# Mutational analysis of a nanobody designed against a halobacterial acetyltransferase

The target is a GCN5 family acetyltransferase from Halobacteria, possibly one domain of a longer protein. Its site combines helical residues, the face of a sheet and several loops rich in serine or glutamate. The binder is a 118-residue nanobody. All structures and binding effects described here are computed, and none is measured.

Target sequence: MHVRDATTDDAEAVRSVHSESITELGPEGYAEPQVAAWARGCESADYSSVIENEETEFVVAEDEGTVVAFGSATLESPEEYEATVEAEVTGVYVHPSVSRTGVGSAVLSEIERRMRDRDTHALGLSASLNAVSFYEKHGYERVKEYTHEFSSSKSTGVTGTVIEMKKEL

Starting nanobody: QVQLVESGGGLVQAGGSLRLSCAASGSISFINEVGWYRQAPGKERELVAAIGIFTGTKYYADSVKGRFTISRDNAKNTVYLQMNSLKPEDTAVYYCAAKHNLIPRTYWGQGTQVTVSS

In silico complex, binder last:
């Protein structure tokens, strides 16, 4: 297993990891309707555009030629955050088959290393409930909770709690 | 960061039409869906219409089906809501909202007032 830059050839593998991670791990924090609405968003996402974004660090974990995880961060500070941060972790997602094997930690550590290399020392993120303990274990602190609406393209009113978190590197 | 700027609201007589625009700027590669919400005084904010940026899939609330059309400009940074056959019940502040594709975040515009008089 090694962590590398994503390319647009990885886009469909990233979609699969994203969707399967939500579907299989999301129930640790959300009810079935919430998980279904959340996972449905993956159908509409353009991963190639995010991977190509010059302000984004986007990495994949590859194990024996198979993408099993991805992570991303941007050098922008979201206005919505209560915390003062310099960049945002925009995702760490792990395929269920390698969950709790240290792959997520490896992806997050590489993202954090890249942010330090860019002279960035304060990171924020919005954690789904199923991921809060993972981020706390890696030194992230809760800032506030807020309500997110998971899907609007085919349904409305399916919401869930998410947690703003921060870490100083 | 994504900024959304709504325009096109105003005062119109019942049966008339308006076209709302939502111009997006900033880190728009993260946007997977854009929607129009509305909020009338004393009421909850409600979804009116939405479009998937990658898929082009459209959604309409039952109250506006057949009267409103959501579309995206070929320039790729502007979403429109064409509102026809307007009724006094459509009076509200209309908000553009964009959903992030990787994290549970929605970006909101400041809103544009639509007032439909009889």

Numbering is sequential along each chain and follows no antibody scheme. Each round mutates the best nanobody so far, called the template, and is compared with it. Mutations come in pairs, so their individual contributions can only be inferred.

Round 1. Changing N to D at position 101 and Y to P at position 107, both in CDR3, sharply reduces predicted binding. In the template, N101 rests against target A45 and Y107 against target E80; the mutant has no reliable docked structure. Aspartate may be repelled by nearby target D46, and proline may distort the loop. The template is kept.

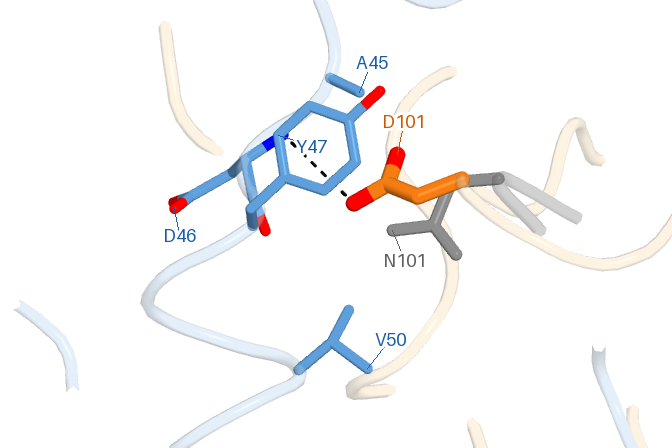
N to D at position 101, with the old side chain gray, the new one orange and target A45, D46, Y47 and V50 blue. The close-ups each come from a single predicted structure, whose polar contacts are dashed; the description keeps to bonds found in a majority of the models.

Round 2. The pair F to H at position 54 (CDR2) and K to R at position 99 (CDR3) ranks worse and is dropped. F54 covers target S44, A45 and D46, whereas histidine reaches only D46, and binder N32 also loses target A45. R99 keeps the hydrogen bond to the backbone of target E149 and adds a salt bridge to that residue. The lost packing appears to outweigh this gain.

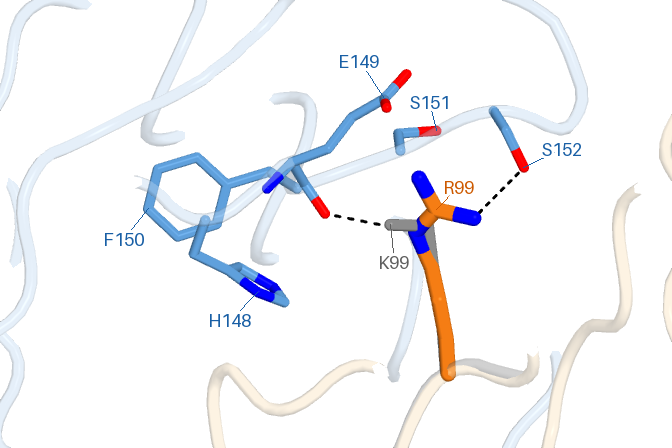
K to R at position 99, beside target H148 through S152.

Round 3. Mutating E to I at position 33 (CDR1) and R to P at position 105 (CDR3) is strongly disfavored by the calculation. E33 hydrogen-bonds to target S152 and S153, while R105 bonds to target Y81 and S126 and forms a salt bridge with E88. Neither replacement side chain can make these interactions, which may be why no convincing complex emerges. The template stands.

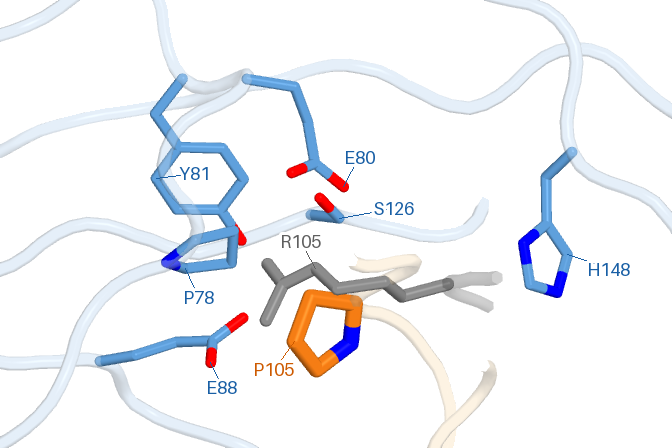
R to P at position 105, with target P78, E80, Y81, E88, S126 and H148.

Round 4. With Y to H at position 59 (CDR2) and R to V at position 105, the nanobody is much less likely to bind, by the model. Y59 normally lies against target S153, and valine lacks the reach and charge that R105 brings to target E88. Docking is again uncertain, and both mutations are discarded.

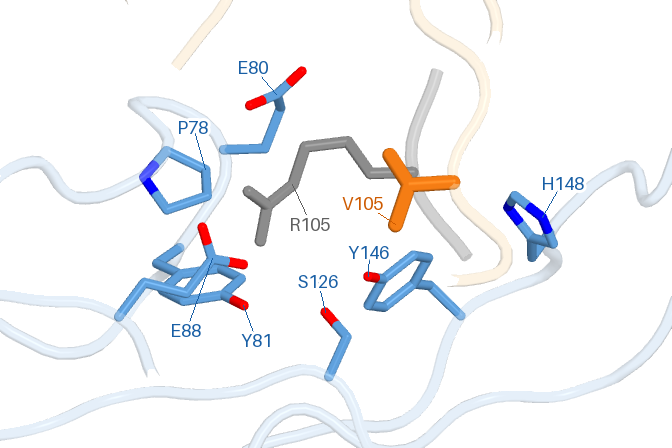
R to V at position 105, near target P78, E80, Y81 and E88.

Round 5. The combination of N to Y at position 32 (CDR1) and F to L at position 54 comes out ahead in the prediction. Y32 gives up a hydrogen bond to the backbone of target G41 but spreads across G41, S44 and A45, small residues that leave room for a ring. L54 preserves the phenylalanine's contacts. Binder R105 gains a salt bridge to target E80, while binder L102 loses target Y47. This design becomes the template.

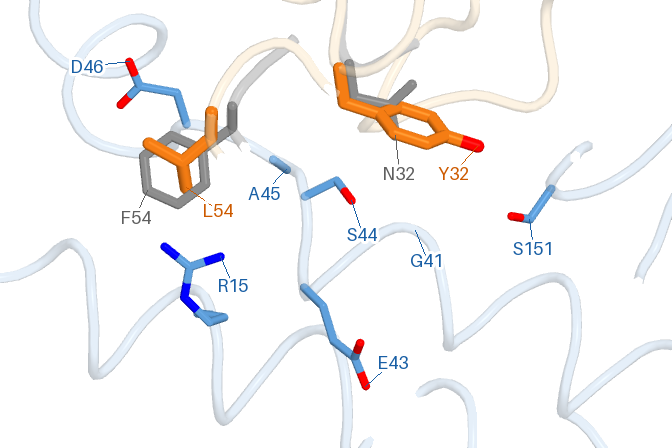
F to L at position 54 and N to Y at position 32, around target G41, S44, A45 and D46.

Round 6. Changing K to N at position 99 and P to Q at position 104 (CDR3) ranks far worse. K99 contacts target E149 and S151, and P104 sits against target S126, H148 and V162. The mutant cannot be placed with confidence, perhaps because it loses a charge beside E149 and puts a polar amide on a partly nonpolar surface. Neither mutation is retained.

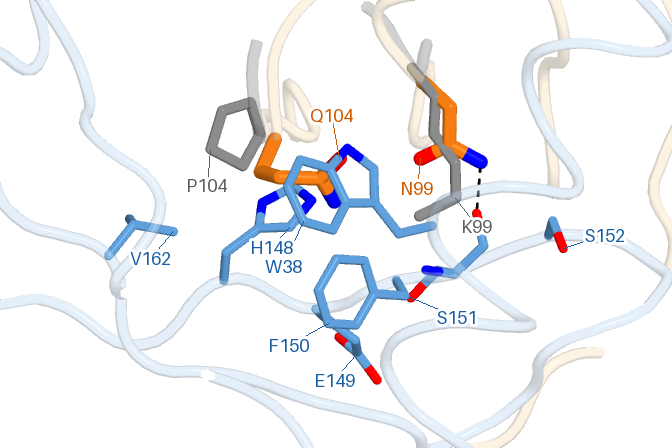
P to Q at position 104 and K to N at position 99, with target W38, H148, E149, S151 and V162.

Round 7. Predicted binding is improved by K to T at position 58 (CDR2) with P to F at position 104. Neither residue at 58 makes a stable contact. F104 keeps the proline's packing partners and extends to target W38, A127, S128 and F150; its backbone still bonds to Y146, though no longer to H148. Filling this aromatic pocket is the likeliest explanation, despite a few contacts lost elsewhere. Both mutations enter the template.

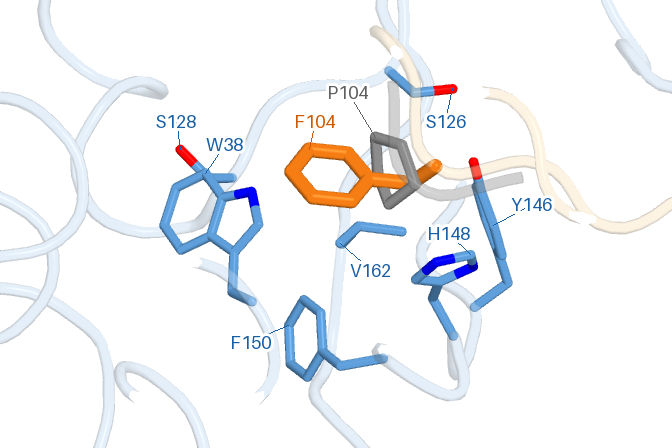
P to F at position 104, among target W38, S126, S128, H148, F150 and V162.

Round 8. T to I at position 106 and Y to R at position 107, both in CDR3, leave predicted binding essentially unchanged. The original residues only graze the target. I106 packs against target H148 and E149, and R107 forms a salt bridge with E80, but binder R105 loses its hydrogen bond to target Y81. The added contacts bring no net benefit, and the template is kept.

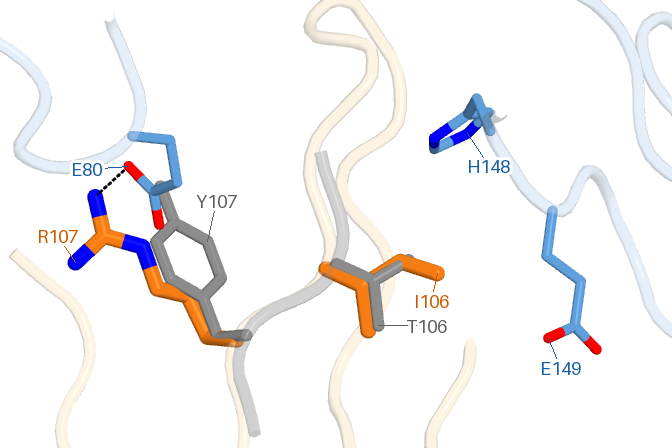
T to I at position 106 and Y to R at position 107, with target E80, H148 and E149.

Round 9. The pair G to P at position 52 (CDR2) and R to T at position 105 falls far behind in the prediction and is dropped. Position 52 merely brushes target S44 in either form. T105 forfeits the salt bridges to target E80 and E88 and the hydrogen bond to Y81, and binder Y37 loses its bond to target E149. Removing the arginine from its acidic surroundings is the probable cause.

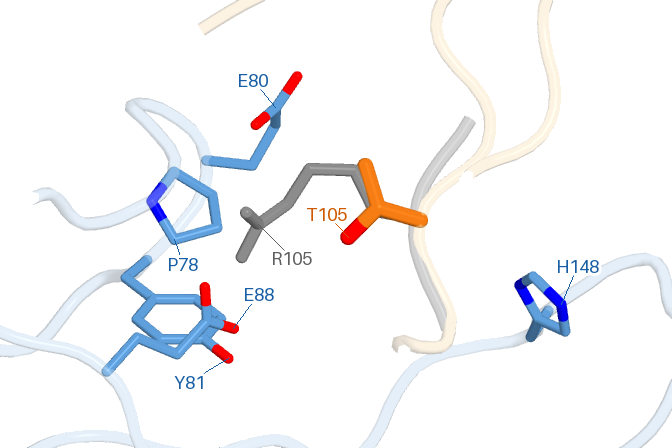
R to T at position 105, beside target P78, E80, Y81, E88 and H148.

Round 10. Mutating S to N at position 29 (CDR1) and H to L at position 100 (CDR3) is favored by the calculation. N29 keeps the hydrogen bond to target N53, adds bonds to the side chain and backbone of S49, and packs against V50. The longer amide seems suited to this polar helix end. Position 100 makes no persistent contact, although an indirect effect on the loop is possible. The pair is carried forward.

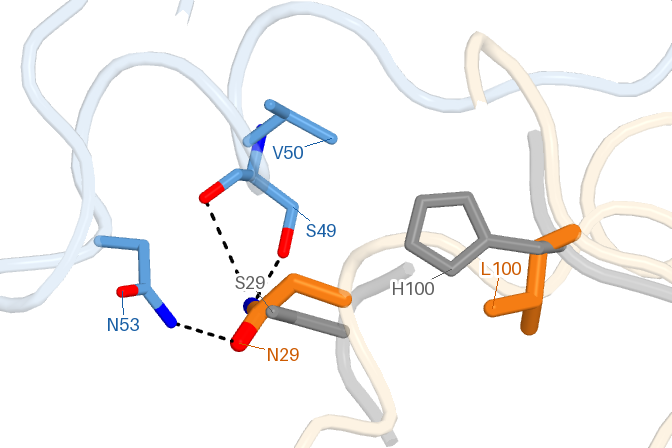
S to N at position 29 and H to L at position 100, with target S49, V50 and N53.

Round 11. With Y to E at position 59 and F to Y at position 104, predicted binding is greatly reduced. E59 trades contact with target T156 for K154. Y104 keeps most of the pocket contacts and gains hydrogen bonds to target Y93 and H148, while binder E33 and Y37 lose bonds to target S152 and E149. Burying a hydroxyl or losing the ring at 59 could be costly, but the contacts do not explain so large a drop. The template stands.

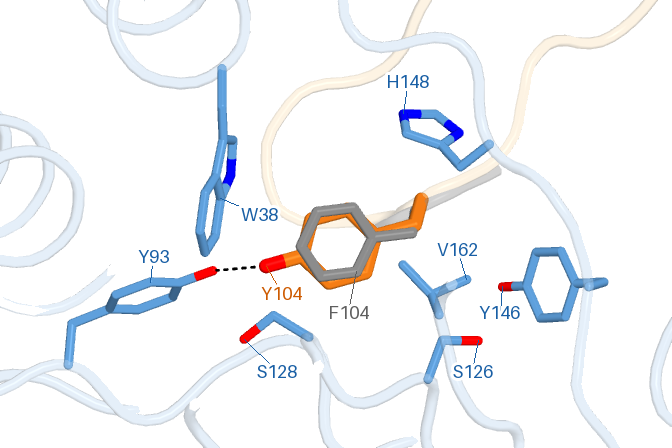
F to Y at position 104, surrounded by target W38, Y93, S126, H148 and V162.

Round 12. Y to L at position 32 together with R to E at position 105 ranks far worse and is discarded. Leucine removes the ring that now bridges target G41, S44, A45 and S151. Glutamate puts a negative charge where the arginine pairs with target E80 and E88, so repulsion is likely. No dependable binding geometry is found.

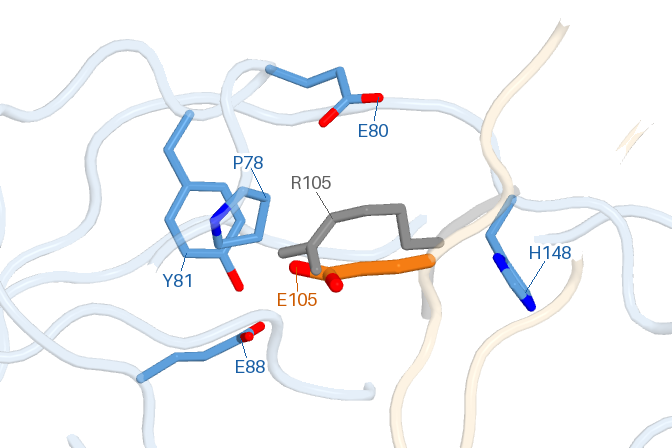
R to E at position 105, near target P78, E80, Y81 and E88.

Round 13. Changing N to M at position 29 and K to H at position 99 gives about the same rank. M29 replaces hydrogen bonds with packing on target S49, V50 and N53. H99 loses the salt bridge to target E149 and bonds to the backbone of S151 instead. Both positions appear to tolerate some change, and the template is kept.

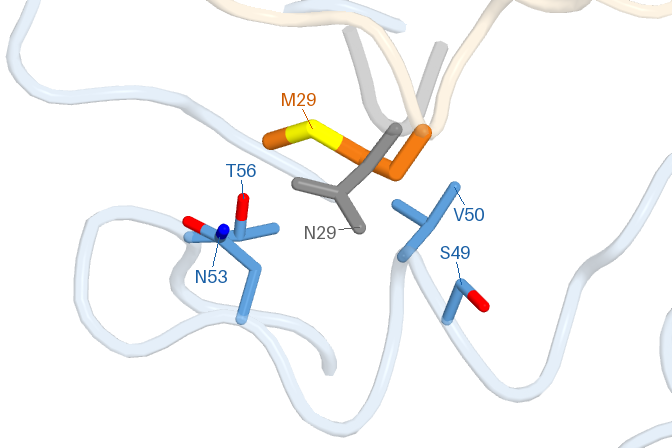
N to M at position 29, with target S49, V50, N53 and T56.

Round 14. The calculation strongly disfavors F to I at position 30 (CDR1) with Y to N at position 32. F30 packs against target V50, T74 and T90, whereas isoleucine scarcely reaches V50. N32 hydrogen-bonds to target G41, S44 and A45 but lacks the tyrosine's packing, and binder L54 and T55 lose their bonds to S44. Polar contacts seem a poor substitute for the two rings, which stay in the template.

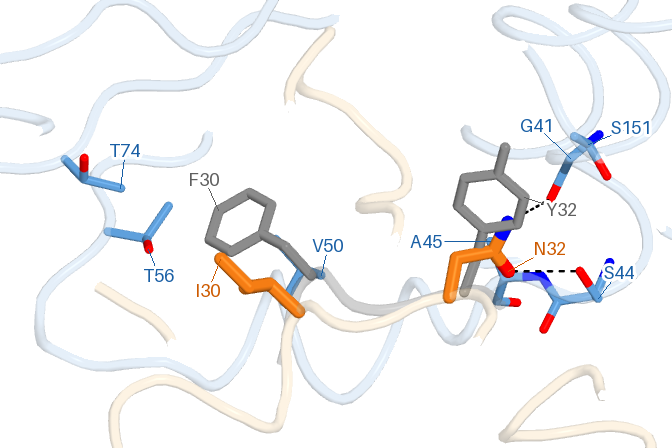
Y to N at position 32 and F to I at position 30, with target G41, S44, A45, V50, T74 and S151.

Round 15. T to D at position 57 (CDR2) and I to M at position 103 (CDR3) come out level in the prediction. Where T57 only skims target S153, D57 forms a salt bridge with K154 but also approaches the like-charged E43, and these effects may cancel. M103 packs on target T90 as isoleucine does. The pair is not adopted.

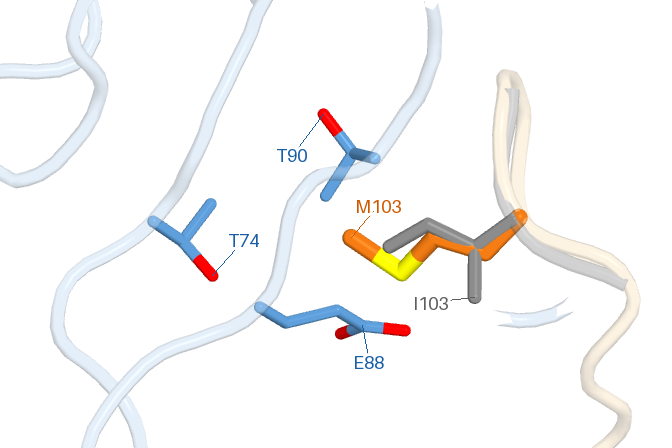
I to M at position 103, beside target T74, E88 and T90.

Round 16. With Y to Q at position 32 and I to S at position 103, the nanobody is less likely to bind, by the model. Q32 hydrogen-bonds to target G41 and S44 and retains some packing, but loses S151. S103 no longer contacts target T90. Reduced packing at both positions is a plausible cause, and the template is kept.

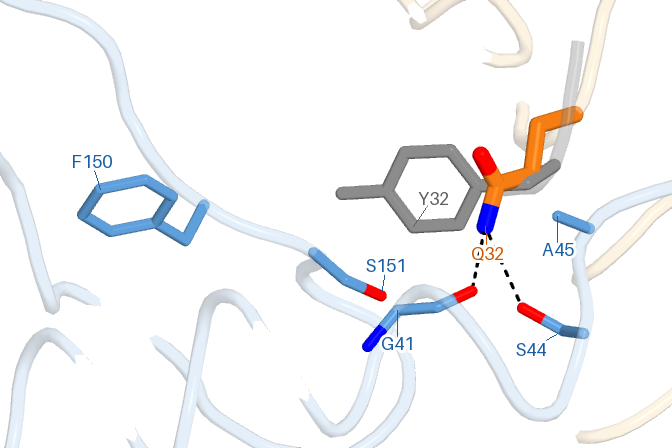
Y to Q at position 32, with target G41, S44, A45, F150 and S151.

The best design is the round 10 template. It ranks far better than the starting nanobody and has a confidently predicted interface. It carries N29, Y32, L54, T58, L100 and F104.

Final nanobody: QVQLVESGGGLVQAGGSLRLSCAASGSINFIYEVGWYRQAPGKERELVAAIGILTGTTYYADSVKGRFTISRDNAKNTVYLQMNSLKPEDTAVYYCAAKLNLIFRTYWGQGTQVTVSS

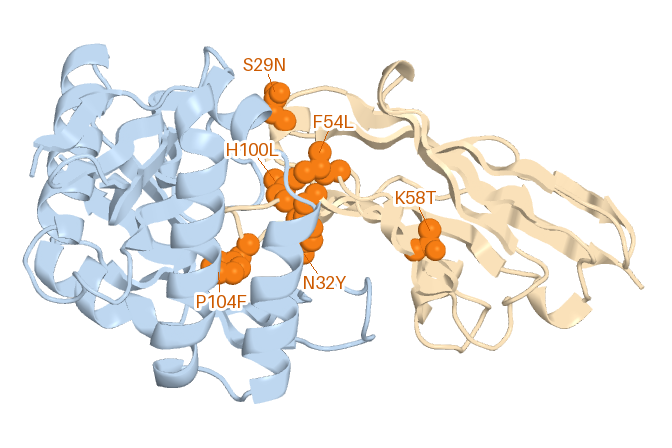
The final complex, with the target pale blue, the binder pale orange and side chains that differ from the start as orange spheres.

Against this target, the predictions favor an interface built on CDR3 and CDR1. In CDR3, they favor phenylalanine at 104 for the pocket around target W38, F150 and V162, arginine at 105 for target E80 and E88, and nonpolar residues at 102 and 103 over target T90. In CDR1, they favor aromatic rings at 30 and 32, against target V50 and the G41 to A45 stretch. Asparagine at 29 suits target S49 and N53, though methionine appears tolerated. Binder L54 adds packing near target S44, while E33, Y37, Y59 and K99 engage the segment from target E149 to T156.

With the caveat that mutations are only tested in pairs, the predictions argue against replacing R105, putting a polar side chain at 104 and shrinking the rings at 30, 32 or 59. They also give little reason to trade packing for extra hydrogen bonds or salt bridges.